Designing an antibody against a Streptomyces NIPSNAP protein

The target is a NIPSNAP family protein from Streptomyces, possibly a single domain of it. The binder is an antibody Fv, numbered sequentially along each chain.

Target sequence: MITCVVEYVIDSAKIETFERFGRRWMELVGRHGGTHHGYFLPGEGASDKALALFSFPSLAVYEEYRALFGKDPEFIEADRIRDESGCVLRYERTFMRPLLPDAS

Starting design: VH: EVQLQESGPSLVKPSQTLSLTCSVTGVRVTYVYLNWIRKFPGNKFEYMGYIDKEGDTEYNPSLKSRISFTRDTSKNQFYLKLNSVTTEDTATYYCAITGEGIWGAGTTVTVSS VL: DVVMTQSPVSLPVSLGDQASISCRSSQSLLLRVGDNLVHWFLQKPGQSPKLLIYKASNRVSGVPDRFSGSGSGTDFTFKISRVEAEDLGVYFCFQFKTNPDTFGGGTKLEIK

Predicted structure:
Amino acid sequence: MITCVVEYVIDSAKIETFERFGRRWMELVGRHGGTHHGYFLPGEGASDKALALFSFPSLAVYEEYRALFGKDPEFIEADRIRDESGCVLRYERTFMRPLLPDAS
Amino acid sequence: EVQLQESGPSLVKPSQTLSLTCSVTGVRVTYVYLNWIRKFPGNKFEYMGYIDKEGDTEYNPSLKSRISFTRDTSKNQFYLKLNSVTTEDTATYYCAITGEGIWGAGTTVTVSS
Amino acid sequence: DVVMTQSPVSLPVSLGDQASISCRSSQSLLLRVGDNLVHWFLQKPGQSPKLLIYKASNRVSGVPDRFSGSGSGTDFTFKISRVEAEDLGVYFCFQFKTNPDTFGGGTKLEIK
Repeated sequence: MITCVVEYVIDSAKIETFERFGRRWMELVGRHGGTHHGYFLPGEGASDKALALFSFPSLAVYEEYRALFGKDPEFIEADRIRDESGCVLRYERTFMRPLLPDAS
Repeated sequence: EVQLQESGPSLVKPSQTLSLTCSVTGVRVTYVYLNWIRKFPGNKFEYMGYIDKEGDTEYNPSLKSRISFTRDTSKNQFYLKLNSVTTEDTATYYCAITGEGIWGAGTTVTVSS
Repeated sequence: DVVMTQSPVSLPVSLGDQASISCRSSQSLLLRVGDNLVHWFLQKPGQSPKLLIYKASNRVSGVPDRFSGSGSGTDFTFKISRVEAEDLGVYFCFQFKTNPDTFGGGTKLEIK
């Protein structure tokens, strides 16, 4: 299992659009073999930081998901929510091996 | 409304470099994957490759040694350069956002001495 | 390269007929999650290509419901339930699973 961690710097004035972007992407990840763990939005502290976590069972499934990005109308439409609005100022994607806490 | 328009020379001599411009309106070039595709005489399409949102390229392996894509984000333009052309490169050249079904009108290039 | 073989090359029809076009790939275009990475385009005379069906079976918004796509793996079919004059032109299948992306040879839909 591999986890993709996306760290966002967002335009806080456009938080509603960022939420719409996140809801659309949670659906797409789920339909394409991934598990989306959610978007984590500004609460207290920095007003412009957000985080998204989602996992794929293998790199092979992740690579098939990535093959759709520039070529599938549904992925293209979802990206437009982010790109046309400017709700994301920058982001960084990191792949991690998950280490889950023990039940406590 | 997103529109694409190709421009460049209609005639290029063998061994020269073909340079084409795709002018993009209605969307930023950094928001879409942009593709070059050509159609040979006889209705055969050949996919040439793409530039992604970050500016990274993927080319058809058969063209990789002769082709490059670039873009100018300030002019909102996407470019094709094809080196060492021959008469077999005679085709109509399209820029496209294939996943949205948006293609330019095409520009016909003849390679002839 | 993945070879996309279309048949027939030319399909003469009368208006109102059903039309059926086959596209076969030399490799499976099916992803583990069930998507088939095949699009169908139409190029009408004097026009640029237009996307009609994406991922084998999904109709683009605004495309009439007389157009449909089906198939999986290596065998794909495009159908028009009742051909209209505006449907005439050359139809292409297109795979995008394996670089280089490849097109079928085209099927010209024309009047008998």

The site is mostly helical. It includes nonpolar Leu68, Phe69, Pro73 and Ile76, a loop bearing Gly70, Lys71 and Asp72, and polar or charged residues such as Arg31, His32, Glu64, Glu74, Asp79, Arg80 and Asp83. Binder residues are marked heavy or light, and unmarked residues belong to the target.

Each change is judged by its predicted interface, so structures and outcomes alike are computed rather than measured. Every variant is built on, and compared with, the best design so far, called the parent sequence.

Problem 1. Light His39 hydrogen-bonds to the backbone of Lys71, and light Lys55 forms salt bridges with Asp72 and Glu74 while lying near Arg31. How does light His39Asp/Lys55Asn fare?

Solution. It ranks about the same, and the parent sequence stays. Light Asp39 has no stable contact, while light Asn55 hydrogen-bonds to Asp72. Relief from repulsion by Arg31 may offset the lost salt bridges.

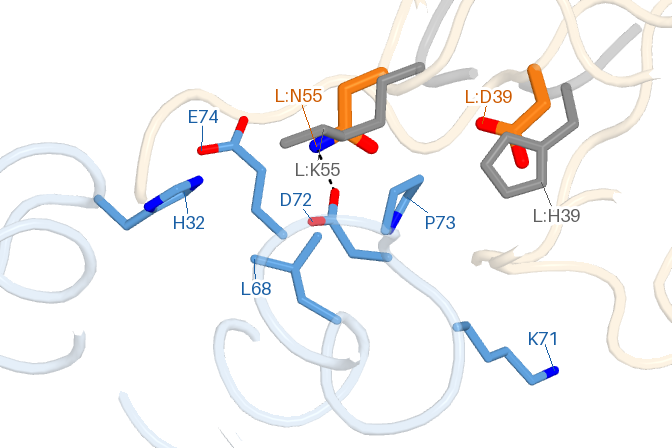
Light His39Asp/Lys55Asn near Lys71, Asp72 and Glu74, with old side chains gray, new ones orange and target residues blue. Dashes in these pictures mark polar contacts in a single prediction; the text counts only contacts that most of the models share.

Problem 2. Heavy Tyr31 rests against Asp83, and light Leu31 against Glu64. What follows from heavy Tyr31Arg/light Leu31Arg?

Solution. The ranking hardly moves, so neither change is kept. Heavy Arg31 gains a salt bridge with Asp83, and light Arg31 hydrogen-bonds to His32 and meets Leu68. However, light Arg32 loses its hold on Glu64, which may cancel the gains.

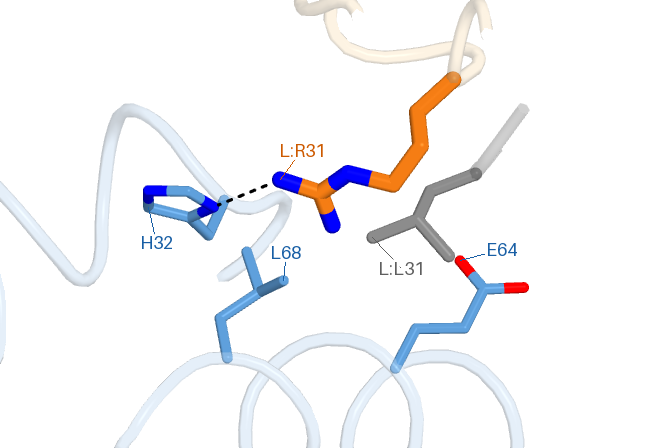
Light Leu31Arg with His32, Glu64 and Leu68.

Problem 3. Light Val33 touches His32, and light Phe96 lies against Lys71. Where does light Val33Leu/Phe96Tyr rank?

Solution. Lower than the parent sequence. Light Leu33 only grazes Arg31, while light Tyr96 keeps Lys71 and adds a hydrogen bond to Asp72. Lost hydrogen bonds from light Arg32 to Glu64 and light His39 to Lys71 may outweigh the new one.

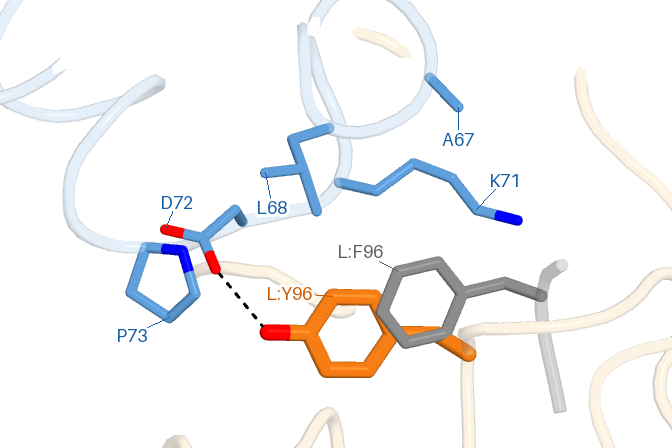
Light Phe96Tyr beside Leu68, Lys71 and Asp72.

Problem 4. Heavy Gly99, in CDR-H3, skims Gly70 through Pro73 and Ile76, and light Leu31 contacts Glu64. What does heavy Gly99Asp/light Leu31Phe do?

Solution. This variant ranks lower. Heavy Asp99 presses on Gly70, Lys71, Pro73 and Ile76, and light Phe31 adds Leu68, but hydrogen bonds to Glu64 and Glu74 disappear elsewhere. Forcing a carboxylate into a tight, partly nonpolar space may cost more than the packing returns.

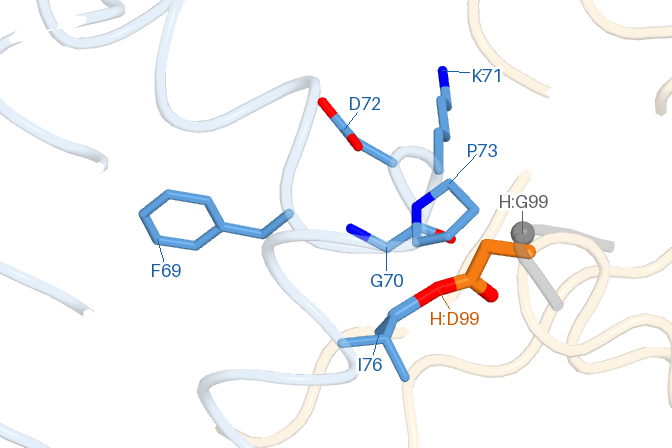
Heavy Gly99Asp among Gly70, Lys71, Pro73 and Ile76.

Problem 5. Light Leu37 sits against Leu68, and light Phe96 against Lys71. How does light Leu37Ile/Phe96Gln compare?

Solution. It ranks lower. Both new side chains merely brush the old partners, and hydrogen bonds to Lys71 and Glu74 are lost elsewhere. Different branching and the missing aromatic ring probably loosen the fit.

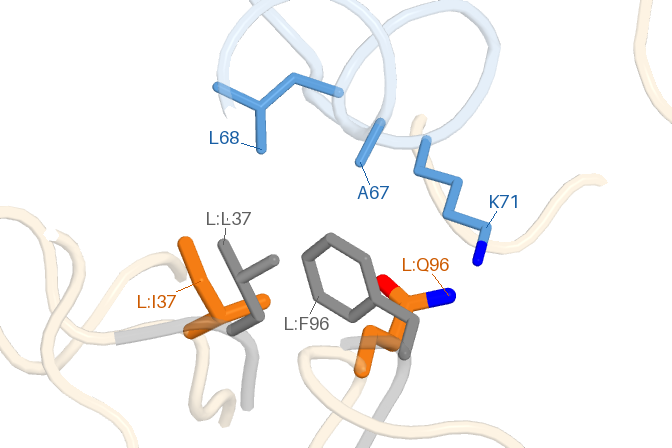
Light Leu37Ile/Phe96Gln with Ala67, Leu68 and Lys71.

Problem 6. In CDR-H1, heavy Tyr31 touches Asp83 and heavy Tyr33 covers Phe69 and Gly70. What is the effect of heavy Tyr31Phe/Tyr33Glu?

Solution. The variant ranks about level and is not adopted. Heavy Phe31 contacts Arg82 and Asp83. Heavy Glu33 gives up Phe69 for a salt bridge with Lys71, which switches from heavy Tyr50 to heavy Tyr47. This looks like an even trade.

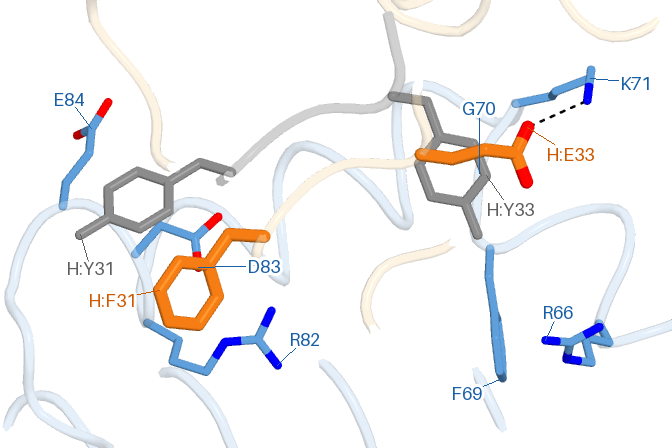
Heavy Tyr31Phe/Tyr33Glu near Phe69, Gly70, Lys71 and Asp83.

Problem 7. Heavy Thr98 has no lasting target contact, and light Val33 leans on His32. Where does heavy Thr98Asp/light Val33Ser land?

Solution. It ranks higher and becomes the parent sequence. Light Ser33 still touches His32, and heavy Asp98 has no stable partner in this structure. Light His39 gains packing against Pro73 and light Lys55 against Glu74, while heavy Glu100 leaves Ile76. A small polar residue may suit the surface around His32, though either change could be responsible.

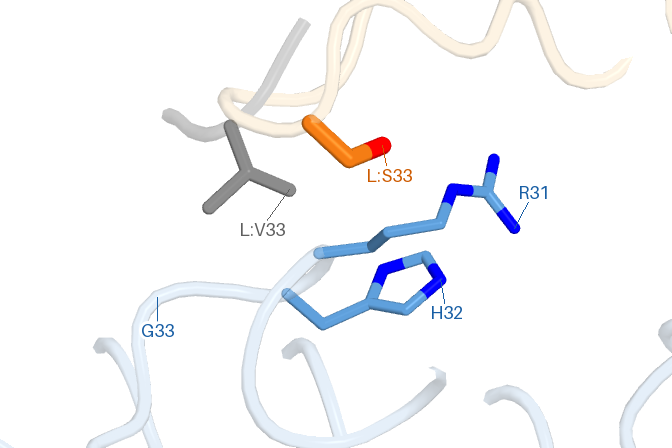
Light Val33Ser beside Arg31, His32 and Gly33.

Problem 8. Heavy Tyr31 contacts Asp83, and light Ser33 contacts His32. What happens with heavy Tyr31Ser/light Ser33Val?

Solution. The pair ranks lower. Both positions keep their partners, but light Leu31 loses Leu68 and light His39 loses Pro73. Restoring valine may undo part of the previous gain.

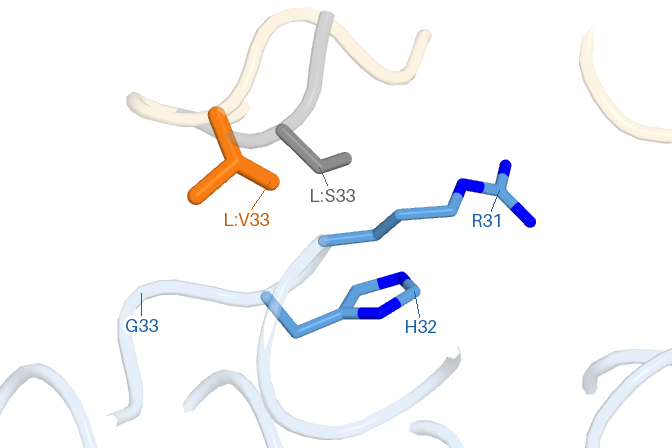
Light Ser33Val with Arg31, His32 and Gly33.

Problem 9. Heavy Glu100 now lacks a stable contact, and light Tyr54, in the framework, rests on Pro73. How does heavy Glu100Leu/light Tyr54Val fare?

Solution. It ranks higher, and both changes carry forward. Light Val54 keeps Pro73, heavy Leu100 finds no partner, and light Lys55 loses its packing against Glu74. The contacts do not explain the improvement.

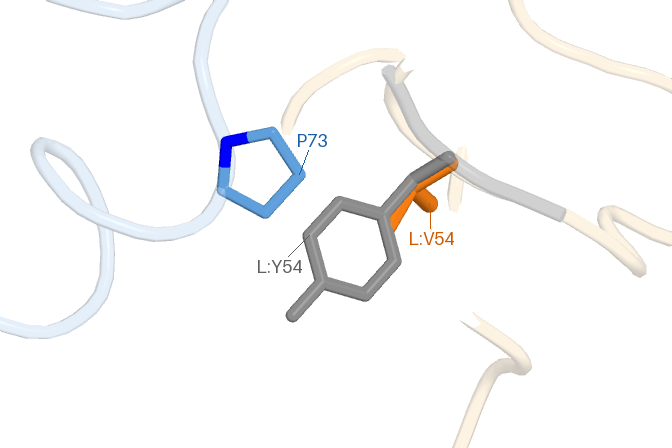
Light Tyr54Val next to Pro73.

Problem 10. Light Ser33 meets His32, and light Leu37 meets Leu68. What comes of light Ser33Ile/Leu37Phe?

Solution. The variant ranks far lower. Light Ile33 reaches Arg31 and His32, and light Phe37 stays on Leu68, but light Leu31 loses Glu64 and light Arg32 loses Val61. The added bulk may displace the rest of CDR-L1.

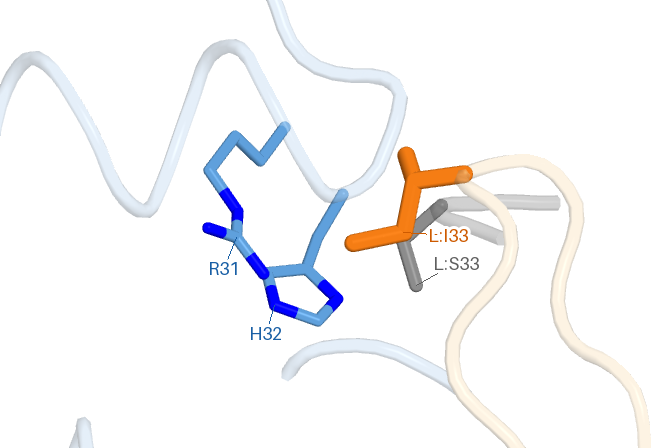
Light Ser33Ile near Arg31 and His32.

Problem 11. Heavy Tyr33 covers Phe69 and Gly70, while light Asp35 lies near the like charges of Asp72 and Glu74. Where does heavy Tyr33Arg/light Asp35Glu rank?

Solution. It ranks lower, although light Glu35 gains a salt bridge with Arg31 and touches His32. Heavy Arg33 keeps only Gly70, and heavy Tyr50 loses Lys71. A positive charge may be unwelcome so near that lysine.

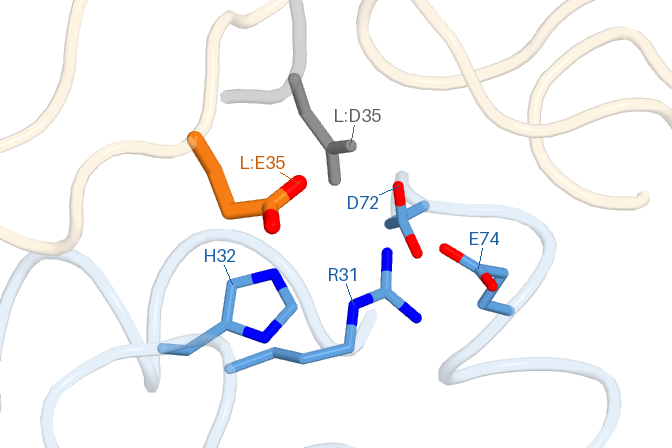
Light Asp35Glu with Arg31, His32, Asp72 and Glu74.

Problem 12. Heavy Lys53 forms salt bridges with Asp79 and Asp83 near Arg82, and heavy Gly99 grazes Gly70, Lys71 and Ile76. What does heavy Lys53Arg/Gly99Gln do?

Solution. It ranks much lower. Heavy Arg53 still touches Asp79 but forms a salt bridge only with Asp83. Heavy Gln99 presses on Pro73 and Ile76, and heavy Tyr33 loses Phe69. Both the lost ion pair and crowding at the glycine site are plausible causes.

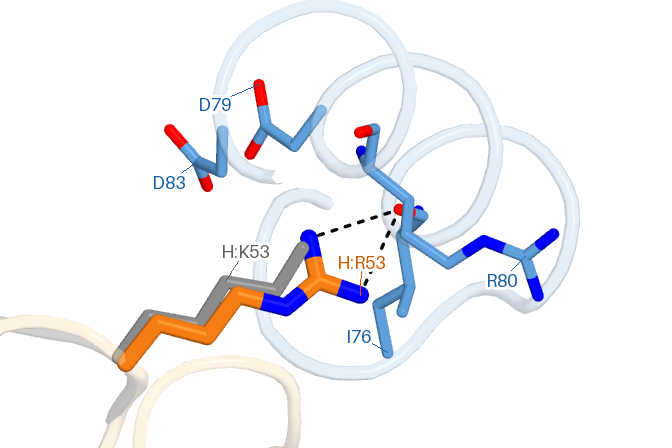
Heavy Lys53Arg near Asp79, Arg80 and Asp83, with the old binder laid onto the new pose.

Problem 13. Heavy Tyr31 lies against Asp83, and light Leu31 against Glu64 and Leu68. How does heavy Tyr31Asn/light Leu31Asn compare?

Solution. This variant ranks higher and is the new parent sequence. Heavy Asn31 keeps Asp83, light Asn31 only brushes His32 and Leu68, and light Phe96 gains contact with Leu68. Modest polar side chains may suit these acidic surroundings, though their separate effects are unknown.

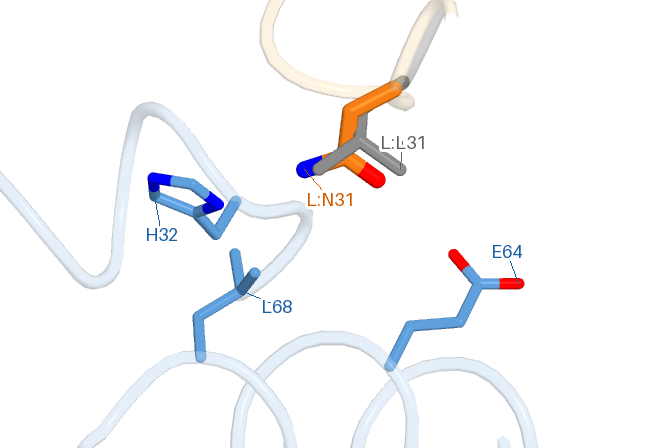
Light Leu31Asn with His32, Glu64 and Leu68.

Problem 14. Heavy Tyr33 contacts Phe69 and Gly70, and light Ser33 now touches Arg31 and His32. What follows from heavy Tyr33Glu/light Ser33Val?

Solution. The result ranks lower. Heavy Glu33 exchanges its packing for a salt bridge with Arg66, and light Val33 keeps only His32. Because the glutamate was tolerated in variant 6 and the valine also appeared in variant 8, losing the serine is the likelier cause.

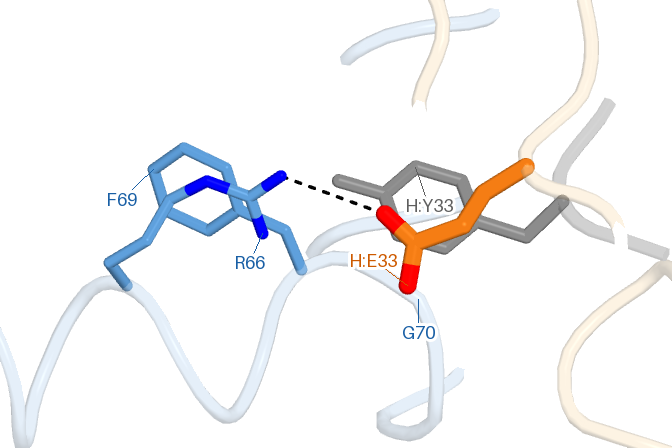
Heavy Tyr33Glu beside Arg66, Phe69 and Gly70.

Problem 15. Salt bridges join light Lys55 to Asp72 and Glu74, and light Asp101 to Lys71. What is the effect of light Lys55Pro/Asp101Ser?

Solution. It ranks far lower. Light Pro55 touches Pro73 and light Ser101 hydrogen-bonds to Lys71, but the salt bridges are gone. Variant 1 tolerated losing the lysine, so proline's backbone constraint or the uncompensated charge on Lys71 may matter more.

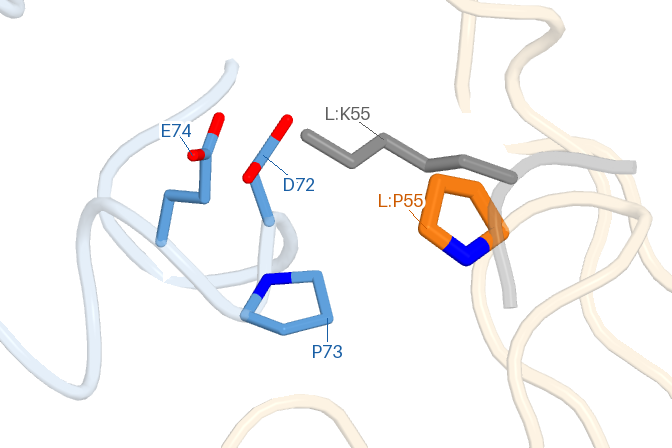
Light Lys55Pro with Asp72, Pro73 and Glu74.

Problem 16. Light Asp35 sits near Asp72 and Glu74, and light Leu37 rests on Leu68. Where does light Asp35Thr/Leu37Ala land?

Solution. Far lower than the parent sequence. Light Thr35 only skims Arg31 and His32, and light Ala37 has no stable contact. Losing nonpolar packing against Leu68 probably outweighs any relief of charge repulsion.

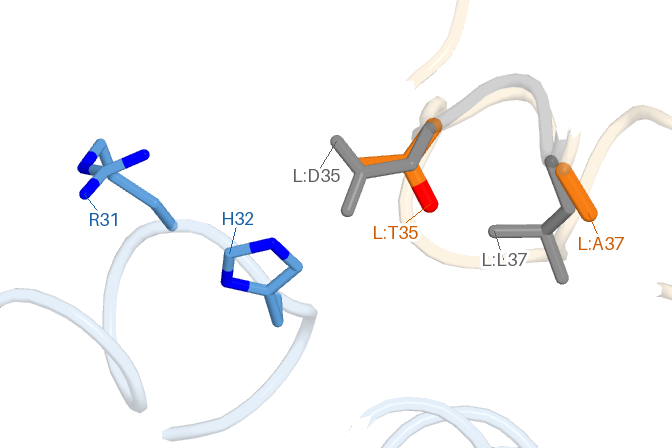
Light Asp35Thr/Leu37Ala near Arg31 and His32, with the old binder superimposed on the new pose.

Problem 17. Heavy Gly99 lightly touches Gly70, Lys71 and Ile76, and light Lys55 pairs with Asp72 and Glu74. How does heavy Gly99Pro/light Lys55Arg fare?

Solution. The variant ranks much lower. Light Arg55 preserves the salt bridges and adds His32, while heavy Pro99 pushes against Lys71, Asp72, Pro73 and Ile76. Together with variants 4 and 12, this suggests that CDR-H3 needs glycine's small size or flexibility here.

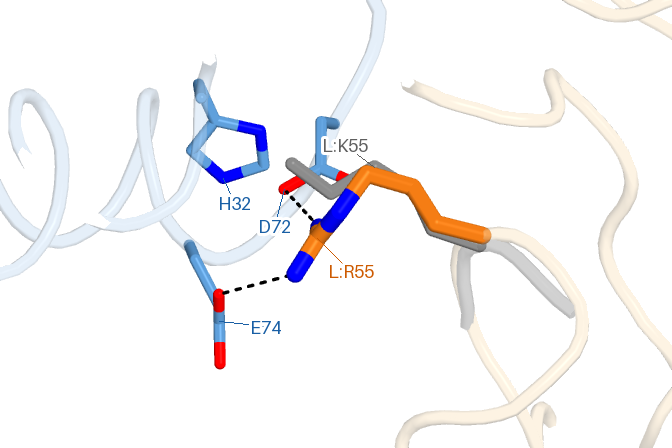
Light Lys55Arg near His32, Asp72 and Glu74, with the old binder laid onto the new pose.

Problem 18. Heavy Tyr50 and light Phe96 both lie against Lys71, and the latter also meets Leu68. What happens with heavy Tyr50Trp/light Phe96Lys?

Solution. It ranks far lower. Heavy Trp50 contacts Gly70 and Lys71, while light Lys96 keeps Lys71 but loses Leu68. Replacing an aromatic surface with a positive charge beside the target's lysine is a likely cause, though the larger tryptophan may contribute.

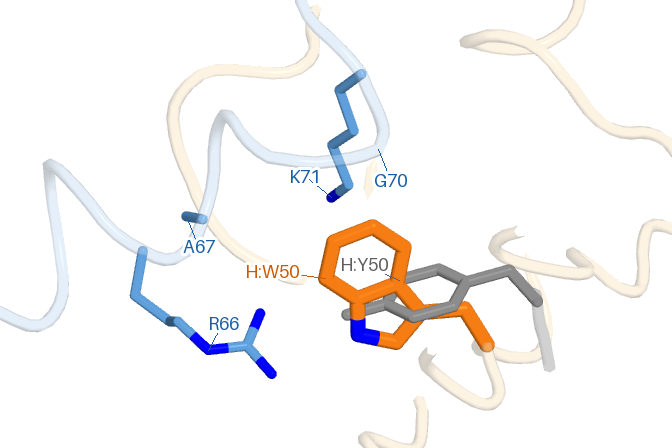
Heavy Tyr50Trp with Arg66, Gly70 and Lys71.

The best design overall is variant 13, which carries heavy Tyr31Asn/Thr98Asp/Glu100Leu and light Leu31Asn/Val33Ser/Tyr54Val. It ranks far higher than the start, and its interface is predicted with confidence.

Final design: VH: EVQLQESGPSLVKPSQTLSLTCSVTGVRVTNVYLNWIRKFPGNKFEYMGYIDKEGDTEYNPSLKSRISFTRDTSKNQFYLKLNSVTTEDTATYYCAIDGLGIWGAGTTVTVSS VL: DVVMTQSPVSLPVSLGDQASISCRSSQSLLNRSGDNLVHWFLQKPGQSPKLLIVKASNRVSGVPDRFSGSGSGTDFTFKISRVEAEDLGVYFCFQFKTNPDTFGGGTKLEIK

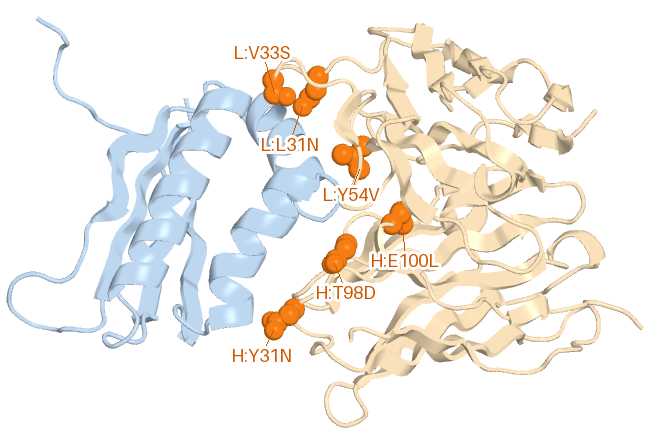
The whole final complex, with the target pale blue, the binder pale orange and side chains that differ from the start as orange spheres.

What the predictions favor is a close fit along the target from Leu68 to Pro73. Light Leu37 meets Leu68, light Phe96 spans Leu68 and Lys71, heavy Tyr50 flanks Lys71, heavy Tyr33 covers Phe69 and Gly70, and a valine at light 54 suffices for Pro73. Complementary charges surround this center: light Asp101 with Lys71, light Lys55 with Asp72 and Glu74, light Arg32 with Glu64, heavy Lys53 with Asp79 and Asp83, and, in the final model, heavy Asp98 with Arg80.

The predictions also favor small polar residues at heavy 31, light 31 and light 33, specifically asparagine at the first two and serine at the third. They argue against any side chain at heavy 99, a larger nonpolar residue at light 33, and the tested replacements of light Leu37 and light Phe96. Because changes always come in pairs, these preferences are inferences from recurring patterns. On this surface, an added salt bridge or extra packing does not by itself improve predicted binding, and is best avoided if it disturbs the existing fit.